Designing an antibody Fv against an HI0074 family protein

The target is a bacterial nucleotidyltransferase substrate binding protein of the HI0074 family: MLELTSLEKALSSLEQAIVRSQREPMDEEVRDSVIQRFEYSYELSWKMLKRQLEIDSPTPVSIDAMGFKEMIRESAERGLINNPESWFEYRRQRNMTSHAYNEAKAKQVYKTALVFIQDAKTLLQNLKQRNV

The starting Fv, numbered sequentially along each chain, is: VH: QVQLVQSGAEVKKPGASVKVSCKAFGYTSTDYVVHWVRQAPGQGLEWVGWIIILIGYTNYAQKFQGRVTMTRDTSISTAYMELSRLRSDDTAVYYCARSVPYRSPLDIWGQGTMVTVSS VL: DIQMTQSPSSVSASVGDRVTIACRASESEDSSLNWYQQRPGKAPQLLIYAASNLQSGVPSRFSGSGSGTDFTLTINSLQPEDFATYYCQQSDEYYWTFGGGTKLEIK

Predicted structure:
Amino acid sequence: MLELTSLEKALSSLEQAIVRSQREPMDEEVRDSVIQRFEYSYELSWKMLKRQLEIDSPTPVSIDAMGFKEMIRESAERGLINNPESWFEYRRQRNMTSHAYNEAKAKQVYKTALVFIQDAKTLLQNLKQRNV
Amino acid sequence: QVQLVQSGAEVKKPGASVKVSCKAFGYTSTDYVVHWVRQAPGQGLEWVGWIIILIGYTNYAQKFQGRVTMTRDTSISTAYMELSRLRSDDTAVYYCARSVPYRSPLDIWGQGTMVTVSS
Amino acid sequence: DIQMTQSPSSVSASVGDRVTIACRASESEDSSLNWYQQRPGKAPQLLIYAASNLQSGVPSRFSGSGSGTDFTLTINSLQPEDFATYYCQQSDEYYWTFGGGTKLEIK
């Protein structure tokens, strides 16, 4: 049984920051909160995806050996996520968070977080259904 | 301006536990990660783990899994690392350090806390 | 698991010398490579982040380069305060790894 509490907390906090950022669009601290919570939420989403694939696989060791793109495609094939190409982009943007202090990059990652939250909530719902 | 201040040196016997604190000054946001890194005398740096301050989620190096617990109290801007079942090779300086955001470098380091484990 | 190999483990040099320190990762990851300086008895300090970017307040005699699995830290025209131990560090989504360190000693 997969424990989803940390992912739930992360997505809730990201959603709260997104709502605030839309009310206070000129507040750079709130935007930075969205970016940082996106990073944590992506990391936890990835961790839960990997663990679910390990649970579902007769050979969990083979999951550990998968590269990133292979694991995303496998997750989509098993119905955990809908669009692998979106998840390739989320990882690319997550990798840019080390450069979040650059204004142009910060805006780019922020926009990605607004899209990511919907896919991440879908993943959470799919994970919950599989772990009833 | 921004700094991390750690609790003082500790002397412990094998089998005991130690809890080191790391208080943040000059930074009021909870959107950061605290890492713990240790250094045995004459040795290099060894990553112990991190805690996401906002949500309390932790990730530990495999070597320490089951012996380390990282917590925080956001009301006093303080992170904690507790290491249990101490042994002599746990003797080290334990540093806390901050990253913002999660994958960013460790830009602010605490002064270190010497933990000595001896019988 | 990313393993970080630094070379050399120590180097002796004189004030004014140019020194290059190498860091090799066991895997090419989409993660940042950082460099830290640790003076005797002090906490480490960030020097360089994302392979080549100088942290605020770091002298321009320090530079970093590299990509993939091979990275270098270069110190031009060594000063007395540069005699310290240098660590590379890389992170991924699960763990953080330091190199073994390079001790830079006065000749």

All structures and binding outcomes here are computed predictions, not measurements.

Heavy-chain D31 rests against target S33, hydrogen bonds to it and forms a salt bridge with target R37. What does lengthening it with D31E do? The variant is a poorer predicted binder and cannot be placed reliably on the target, so the starting design remains the template. Since the charge is unchanged, the extra methylene probably spoils the spacing of these polar contacts.

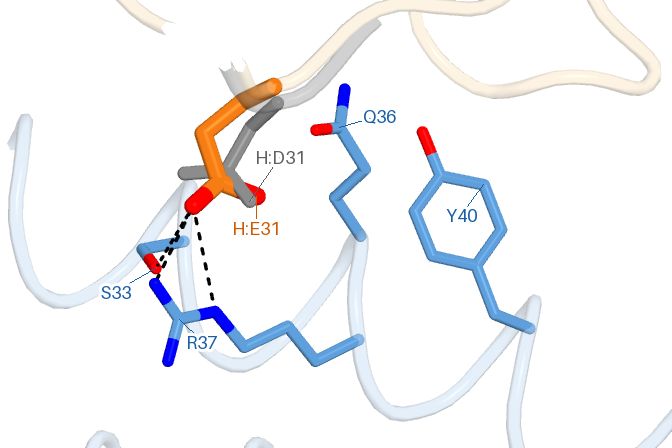
Heavy-chain D31E beside target S33 and R37, with the old side chain gray, the new one orange and target residues blue. Dashes in these pictures mark polar contacts in a single prediction; the description keeps to bonds found in a majority of the models.

Light-chain Y94 lies against target K47. What happens when Y94F removes its hydroxyl? This gives a better predicted binder, which becomes the template. The ring still meets target K47, and light-chain D30 gains a salt bridge with target R91. The hydroxyl appears dispensable, and its removal may let the light chain settle differently.

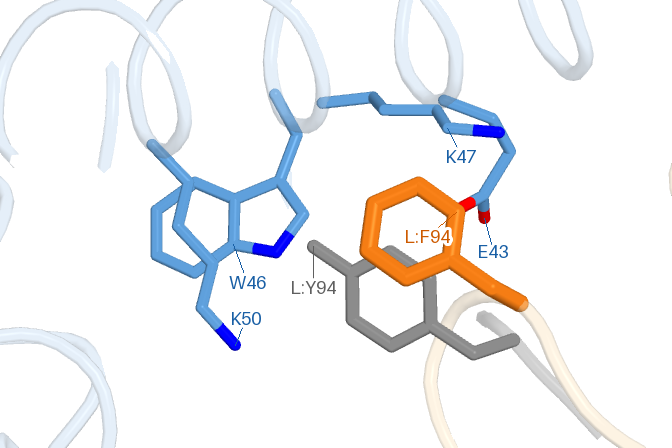
Light-chain Y94F near target E43, W46, K47 and K50.

Heavy-chain I55 nestles against target K9, A10 and Y40, heavy-chain R103 touches target S98, and light-chain N53 grazes target H99. How does heavy-chain I55L/R103G fare together with light-chain N53L? It is a far poorer predicted binder, and the template stays. No dependable pose emerges. Altered branching at heavy-chain 55 or a loop loosened by glycine could be responsible, but this step cannot separate the mutations.

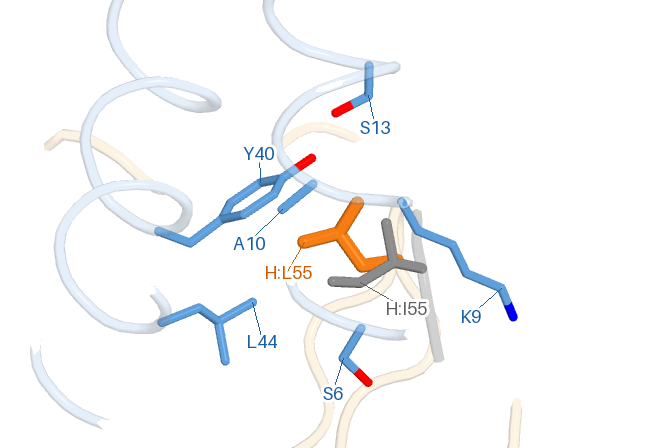
Heavy-chain I55L, overlaid on the template's pose, near target K9, A10 and Y40.

Light-chain E93 touches target W46 and hydrogen bonds to it. What comes of trading the acid for a ring with E93F? The result is a better predicted binder, and the mutation is kept. The phenylalanine lies against target Y40 and E43 instead. It plausibly buries more surface while removing a negative charge from the vicinity of target E43.

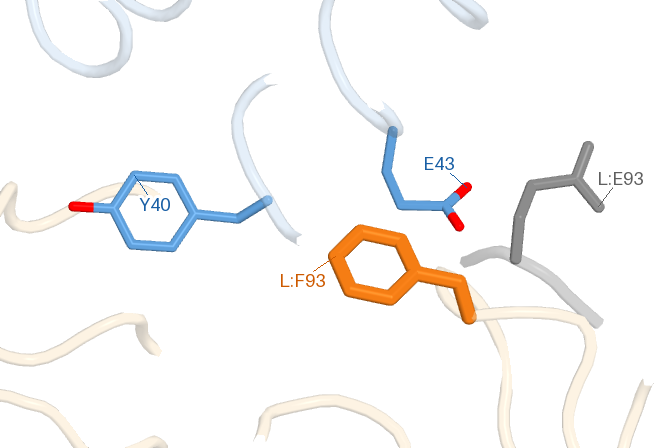
Light-chain E93F beside target Y40 and E43, with the earlier binder overlaid on the new pose.

What if heavy-chain I55, still against target K9, A10 and Y40, takes a ring through I55Y? This variant is a much poorer predicted binder and is dropped. It has no trustworthy placement on the target. The space against these helices is probably too tight for tyrosine.

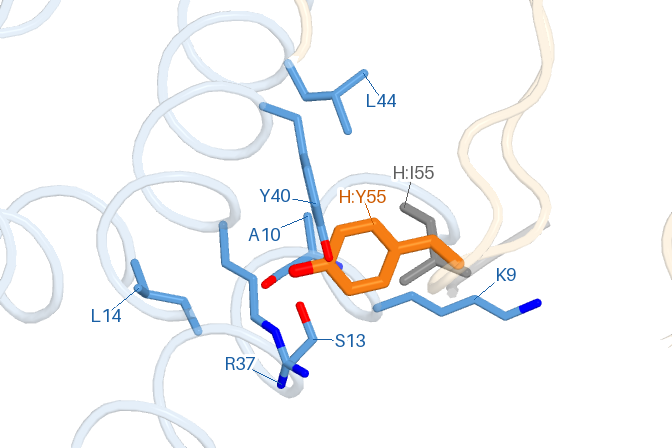
Heavy-chain I55Y, overlaid on the template's pose, among target K9, A10, S13 and Y40.

Heavy-chain Y57 contacts target S6 and L44 and hydrogen bonds to target K47. Light-chain F93 meets target Y40 and E43, while light-chain Y49, in the framework, makes no lasting contact. What follows from heavy-chain Y57S with light-chain Y49R/F93L? The combination is a poorer predicted binder, leaving the template unchanged. The serine hydrogen bonds to target S6 but loses the other partners, the leucine shifts to target W46, and the new arginine finds no stable partner. Heavy-chain R103 gains a hydrogen bond to target N95, but losing the interface rings likely costs more.

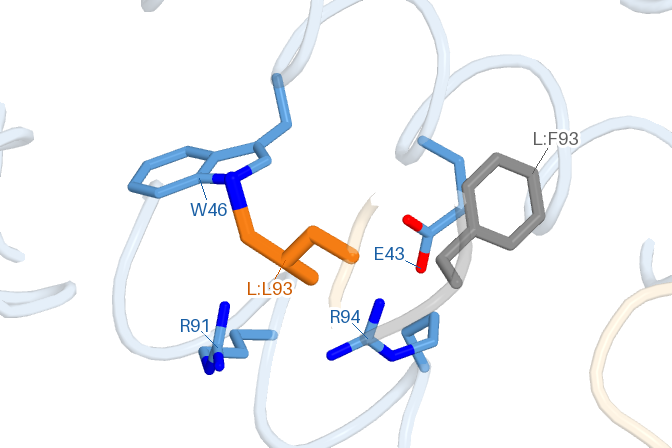
Light-chain F93L near target E43 and W46, with the earlier binder overlaid on the new pose.

Heavy-chain L54 leans on target R37, and light-chain S91 has no regular target partner. How does heavy-chain L54E with light-chain S91G compare? A better predicted binder results, and both mutations enter the template. The glutamate keeps the contact with target R37 and adds a salt bridge, while the glycine stays out of contact. Charge pairing is the likeliest explanation, though neither mutation is tested alone.

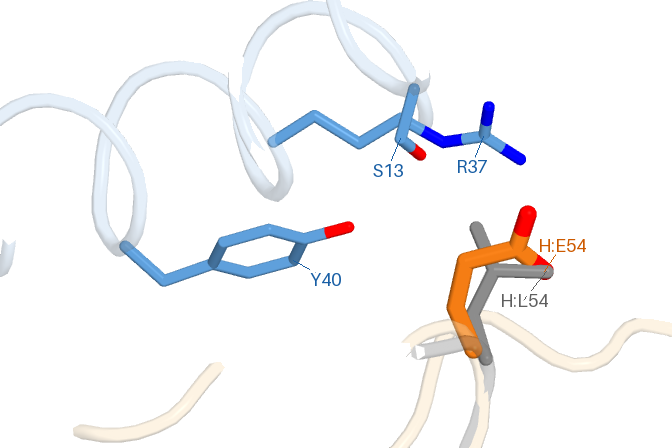
Heavy-chain L54E beside target S13, R37 and Y40.

Light-chain F93 sits against target Y40 and E43. What does a positive charge do there, in F93R? It makes a far poorer predicted binder, so phenylalanine stays. The arginine reaches target E43 but also presses close to positively charged target R94, and heavy-chain E54 loses its contact and salt bridge with target R37. Repulsion may shift the Fv enough to disturb the other chain's contacts.

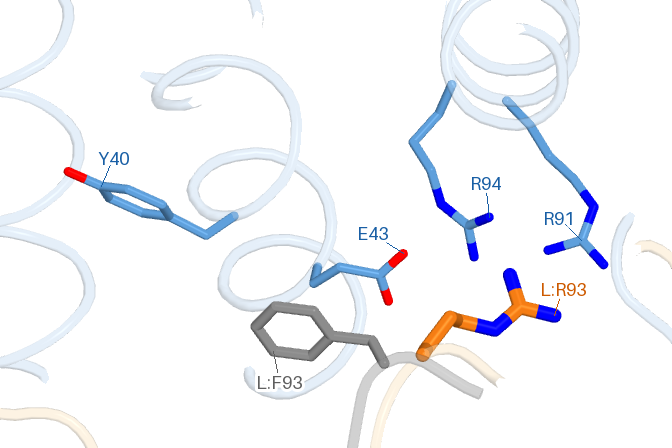
Light-chain F93R among target Y40, E43, R91 and R94.

Neither light-chain Y95 nor light-chain W96 touches the target consistently. What is the effect of Y95N/W96Y? The pair yields a poorer predicted binder and is set aside. Neither new residue engages the target, so the contacts do not explain the result. An effect on loop shape is possible.

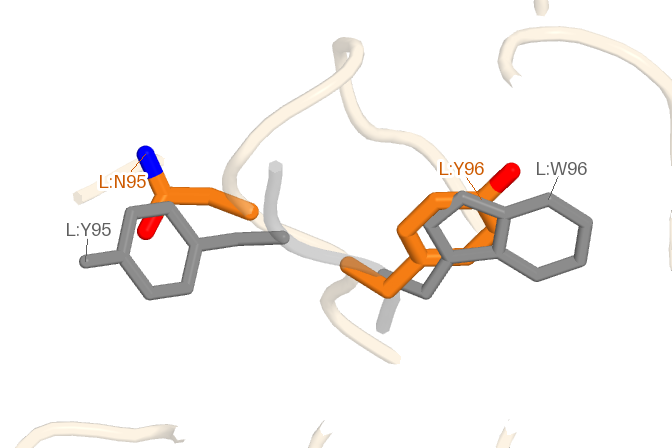
Light-chain Y95N/W96Y, with no target residue near enough to draw.

Heavy-chain V100 brushes target Q36, heavy-chain P101 contacts target Q36 and E39, and light-chain W96 has no lasting partner on the target. Where does heavy-chain V100L/P101S with light-chain W96Y lead? This is a better predicted binder, and all three mutations carry forward. The serine hydrogen bonds to target E39, the leucine only brushes target Q36, and the tyrosine makes no stable contact. Heavy-chain E54 gains a hydrogen bond to target S13, and light-chain F93 reaches target L44. Meanwhile, light-chain D30 loses salt bridges with target R91 and R94, and light-chain D92 approaches the like charge of target E43. The new hydrogen bonds and packing may outweigh those costs, but no single mutation can be credited.

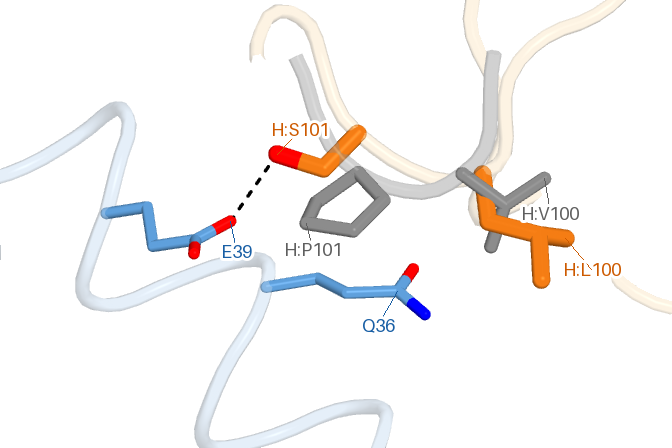
Heavy-chain V100L/P101S beside target Q36 and E39.

Heavy-chain I55 continues to touch target K9, A10 and Y40. What happens when I55V trims it by one carbon? The variant is a far poorer predicted binder, without a reliable pose, and is discarded. Taken with the tyrosine variant and, less directly, the leucine one, this suggests that the site needs both the size and the shape of isoleucine.

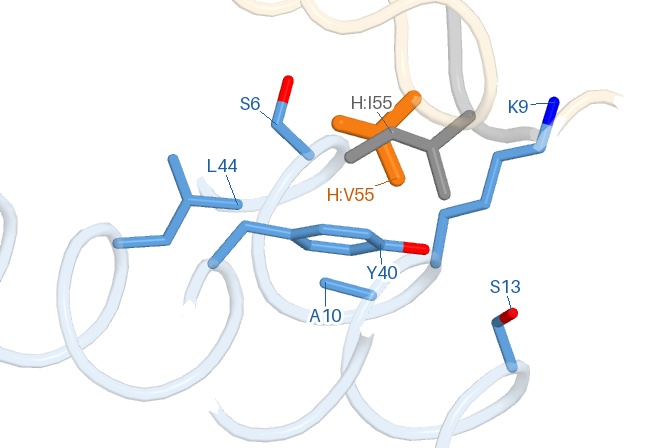
Heavy-chain I55V near target K9, A10, Y40 and L44.

Heavy-chain D31 holds target S33 and R37, light-chain F93 lies on target E43 and L44, and light-chain F94 skims target E43 and K47. How does heavy-chain D31R with light-chain F93S/F94Y turn out? It is a much poorer predicted binder, and the template stands. No convincing complex is modelled. Arginine facing target R37 probably turns attraction into repulsion, though the lost ring and restored hydroxyl on the light chain may contribute.

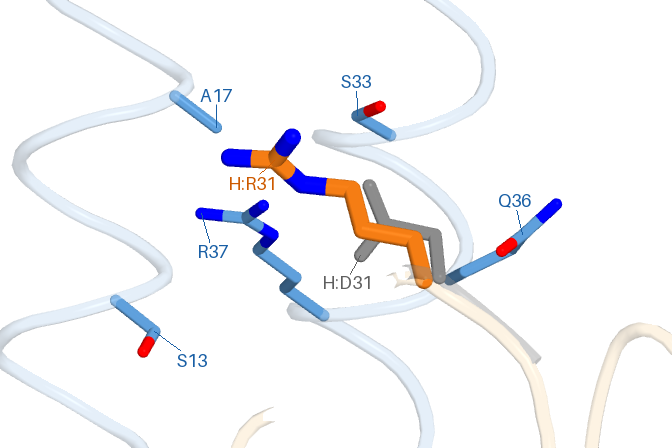
Heavy-chain D31R, overlaid on the template's pose, near target S33, Q36 and R37.

Heavy-chain Y102 fits against target E39, Y40 and E43, hydrogen bonding to target E43 and to the backbone of target E39. What does Y102F change? The outcome is a poorer predicted binder, so tyrosine is retained. Phenylalanine still touches target E39 and Y40, with a backbone hydrogen bond to the former, but loses target E43. Heavy-chain D31 and L100 gain backbone hydrogen bonds to target Q36, which apparently do not make up for the missing hydroxyl.

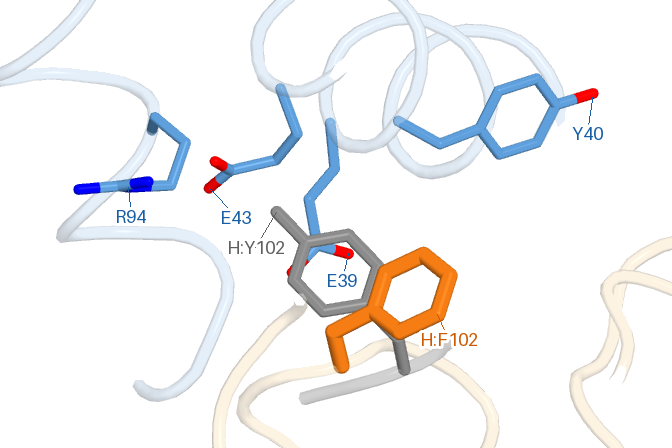
Heavy-chain Y102F among target E39, Y40, E43 and R94.

What if light-chain F93, resting on target E43 and L44, becomes small and polar through F93N? This step produces a poorer predicted binder and is not kept. Asparagine makes only glancing contact with target E43. Heavy-chain Y102 gains a hydrogen bond to target R94, light-chain F94 settles against target E43, and light-chain D92 no longer crowds that acid. The surface covered by the ring seems to matter more than these adjustments.

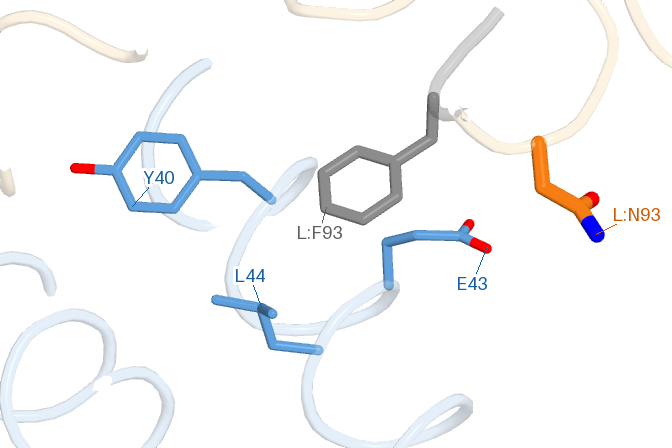
Light-chain F93N beside target Y40, E43 and L44.

Light-chain Y49 has no persistent contact with the target. How does Y49H fare? It is about as good a predicted binder as the template, which stays in place. Histidine also finds no stable partner, consistent with a position outside the working interface.

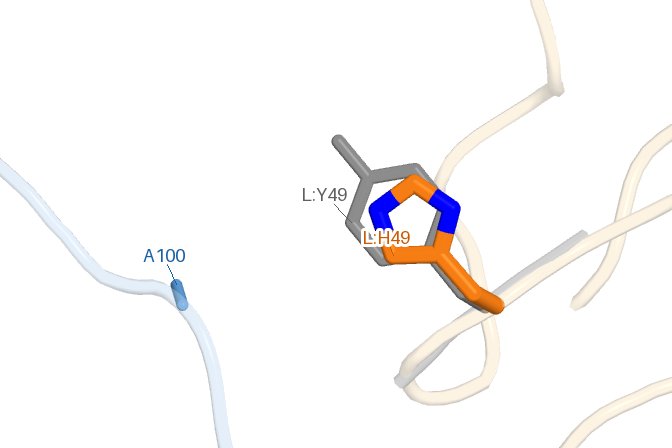
Light-chain Y49H near target A100.

Light-chain N53 has no regular target contact in this template. What does the bulk of N53W bring? The variant is a comparable predicted binder, and the template is unchanged. Tryptophan reaches target A100, but this peripheral contact seems to add little.

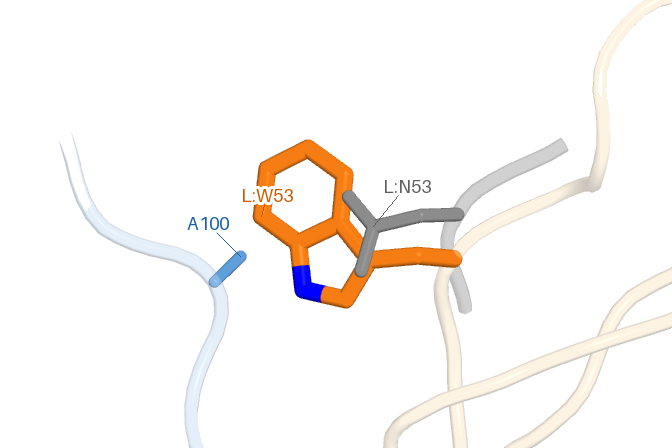
Light-chain N53W near target A100.

Heavy-chain Y57 touches target S6 and L44 and hydrogen bonds to target K47. Light-chain S32 hydrogen bonds to the backbone of target S98, and light-chain Y49 remains unengaged. What results from heavy-chain Y57M with light-chain S32Y/Y49H? Together they make a far poorer predicted binder, which is dropped. Methionine keeps target S6 and L44 but loses the hydrogen bond, the new tyrosine has no stable contact, and histidine grazes target H99. Elsewhere, heavy-chain L100 gains a backbone hydrogen bond to target Q36, light-chain D30 pairs with target R91, and light-chain D92 moves clear of target E43. Since light-chain Y49H alone changes little, one or both lost hydrogen bonds are the likelier cause.

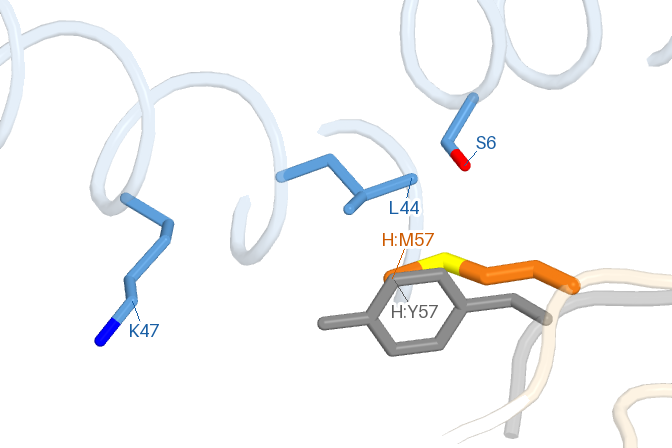
Heavy-chain Y57M beside target S6, L44 and K47.

The best design carries heavy-chain L54E/V100L/P101S and light-chain S91G/E93F/Y94F/W96Y. It is a far better predicted binder than the start, with a confidently modelled interface.

Its sequence is: VH: QVQLVQSGAEVKKPGASVKVSCKAFGYTSTDYVVHWVRQAPGQGLEWVGWIIIEIGYTNYAQKFQGRVTMTRDTSISTAYMELSRLRSDDTAVYYCARSLSYRSPLDIWGQGTMVTVSS VL: DIQMTQSPSSVSASVGDRVTIACRASESEDSSLNWYQQRPGKAPQLLIYAASNLQSGVPSRFSGSGSGTDFTLTINSLQPEDFATYYCQQGDFFYYTFGGGTKLEIK

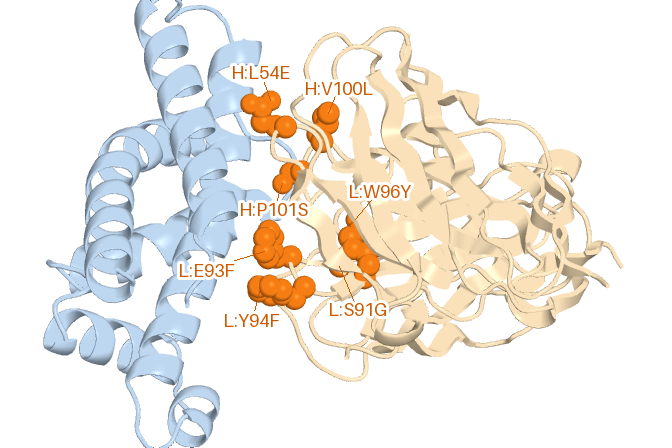
The whole final complex, with the target pale blue, the binder pale orange and side chains that differ from the start as orange spheres.

On the heavy chain, the predictions favor acids around target R37: a short aspartate at 31, which also bonds to target S33, and probably glutamate at 54, which reaches target S13. They strongly favor isoleucine at heavy-chain 55, against target K9, A10 and Y40. Hydroxyl groups appear to suit the target's charged helical residues, most clearly heavy-chain Y102 with target E43. Heavy-chain Y57 with target K47 and heavy-chain S101 with target E39 follow that pattern, though their support comes from combined mutations.

On the light chain, the predictions favor phenylalanine at 93, across target E43 and L44, phenylalanine over tyrosine at 94, and possibly a small hydrogen-bonding residue at 32 for the backbone of target S98. They show little gain from the mutations tried at light-chain 49 and 53. They argue against charged or smaller residues at light-chain 93, a longer or positive side chain at heavy-chain 31, removing the hydroxyl at heavy-chain 102, and even a conservative replacement at heavy-chain 55.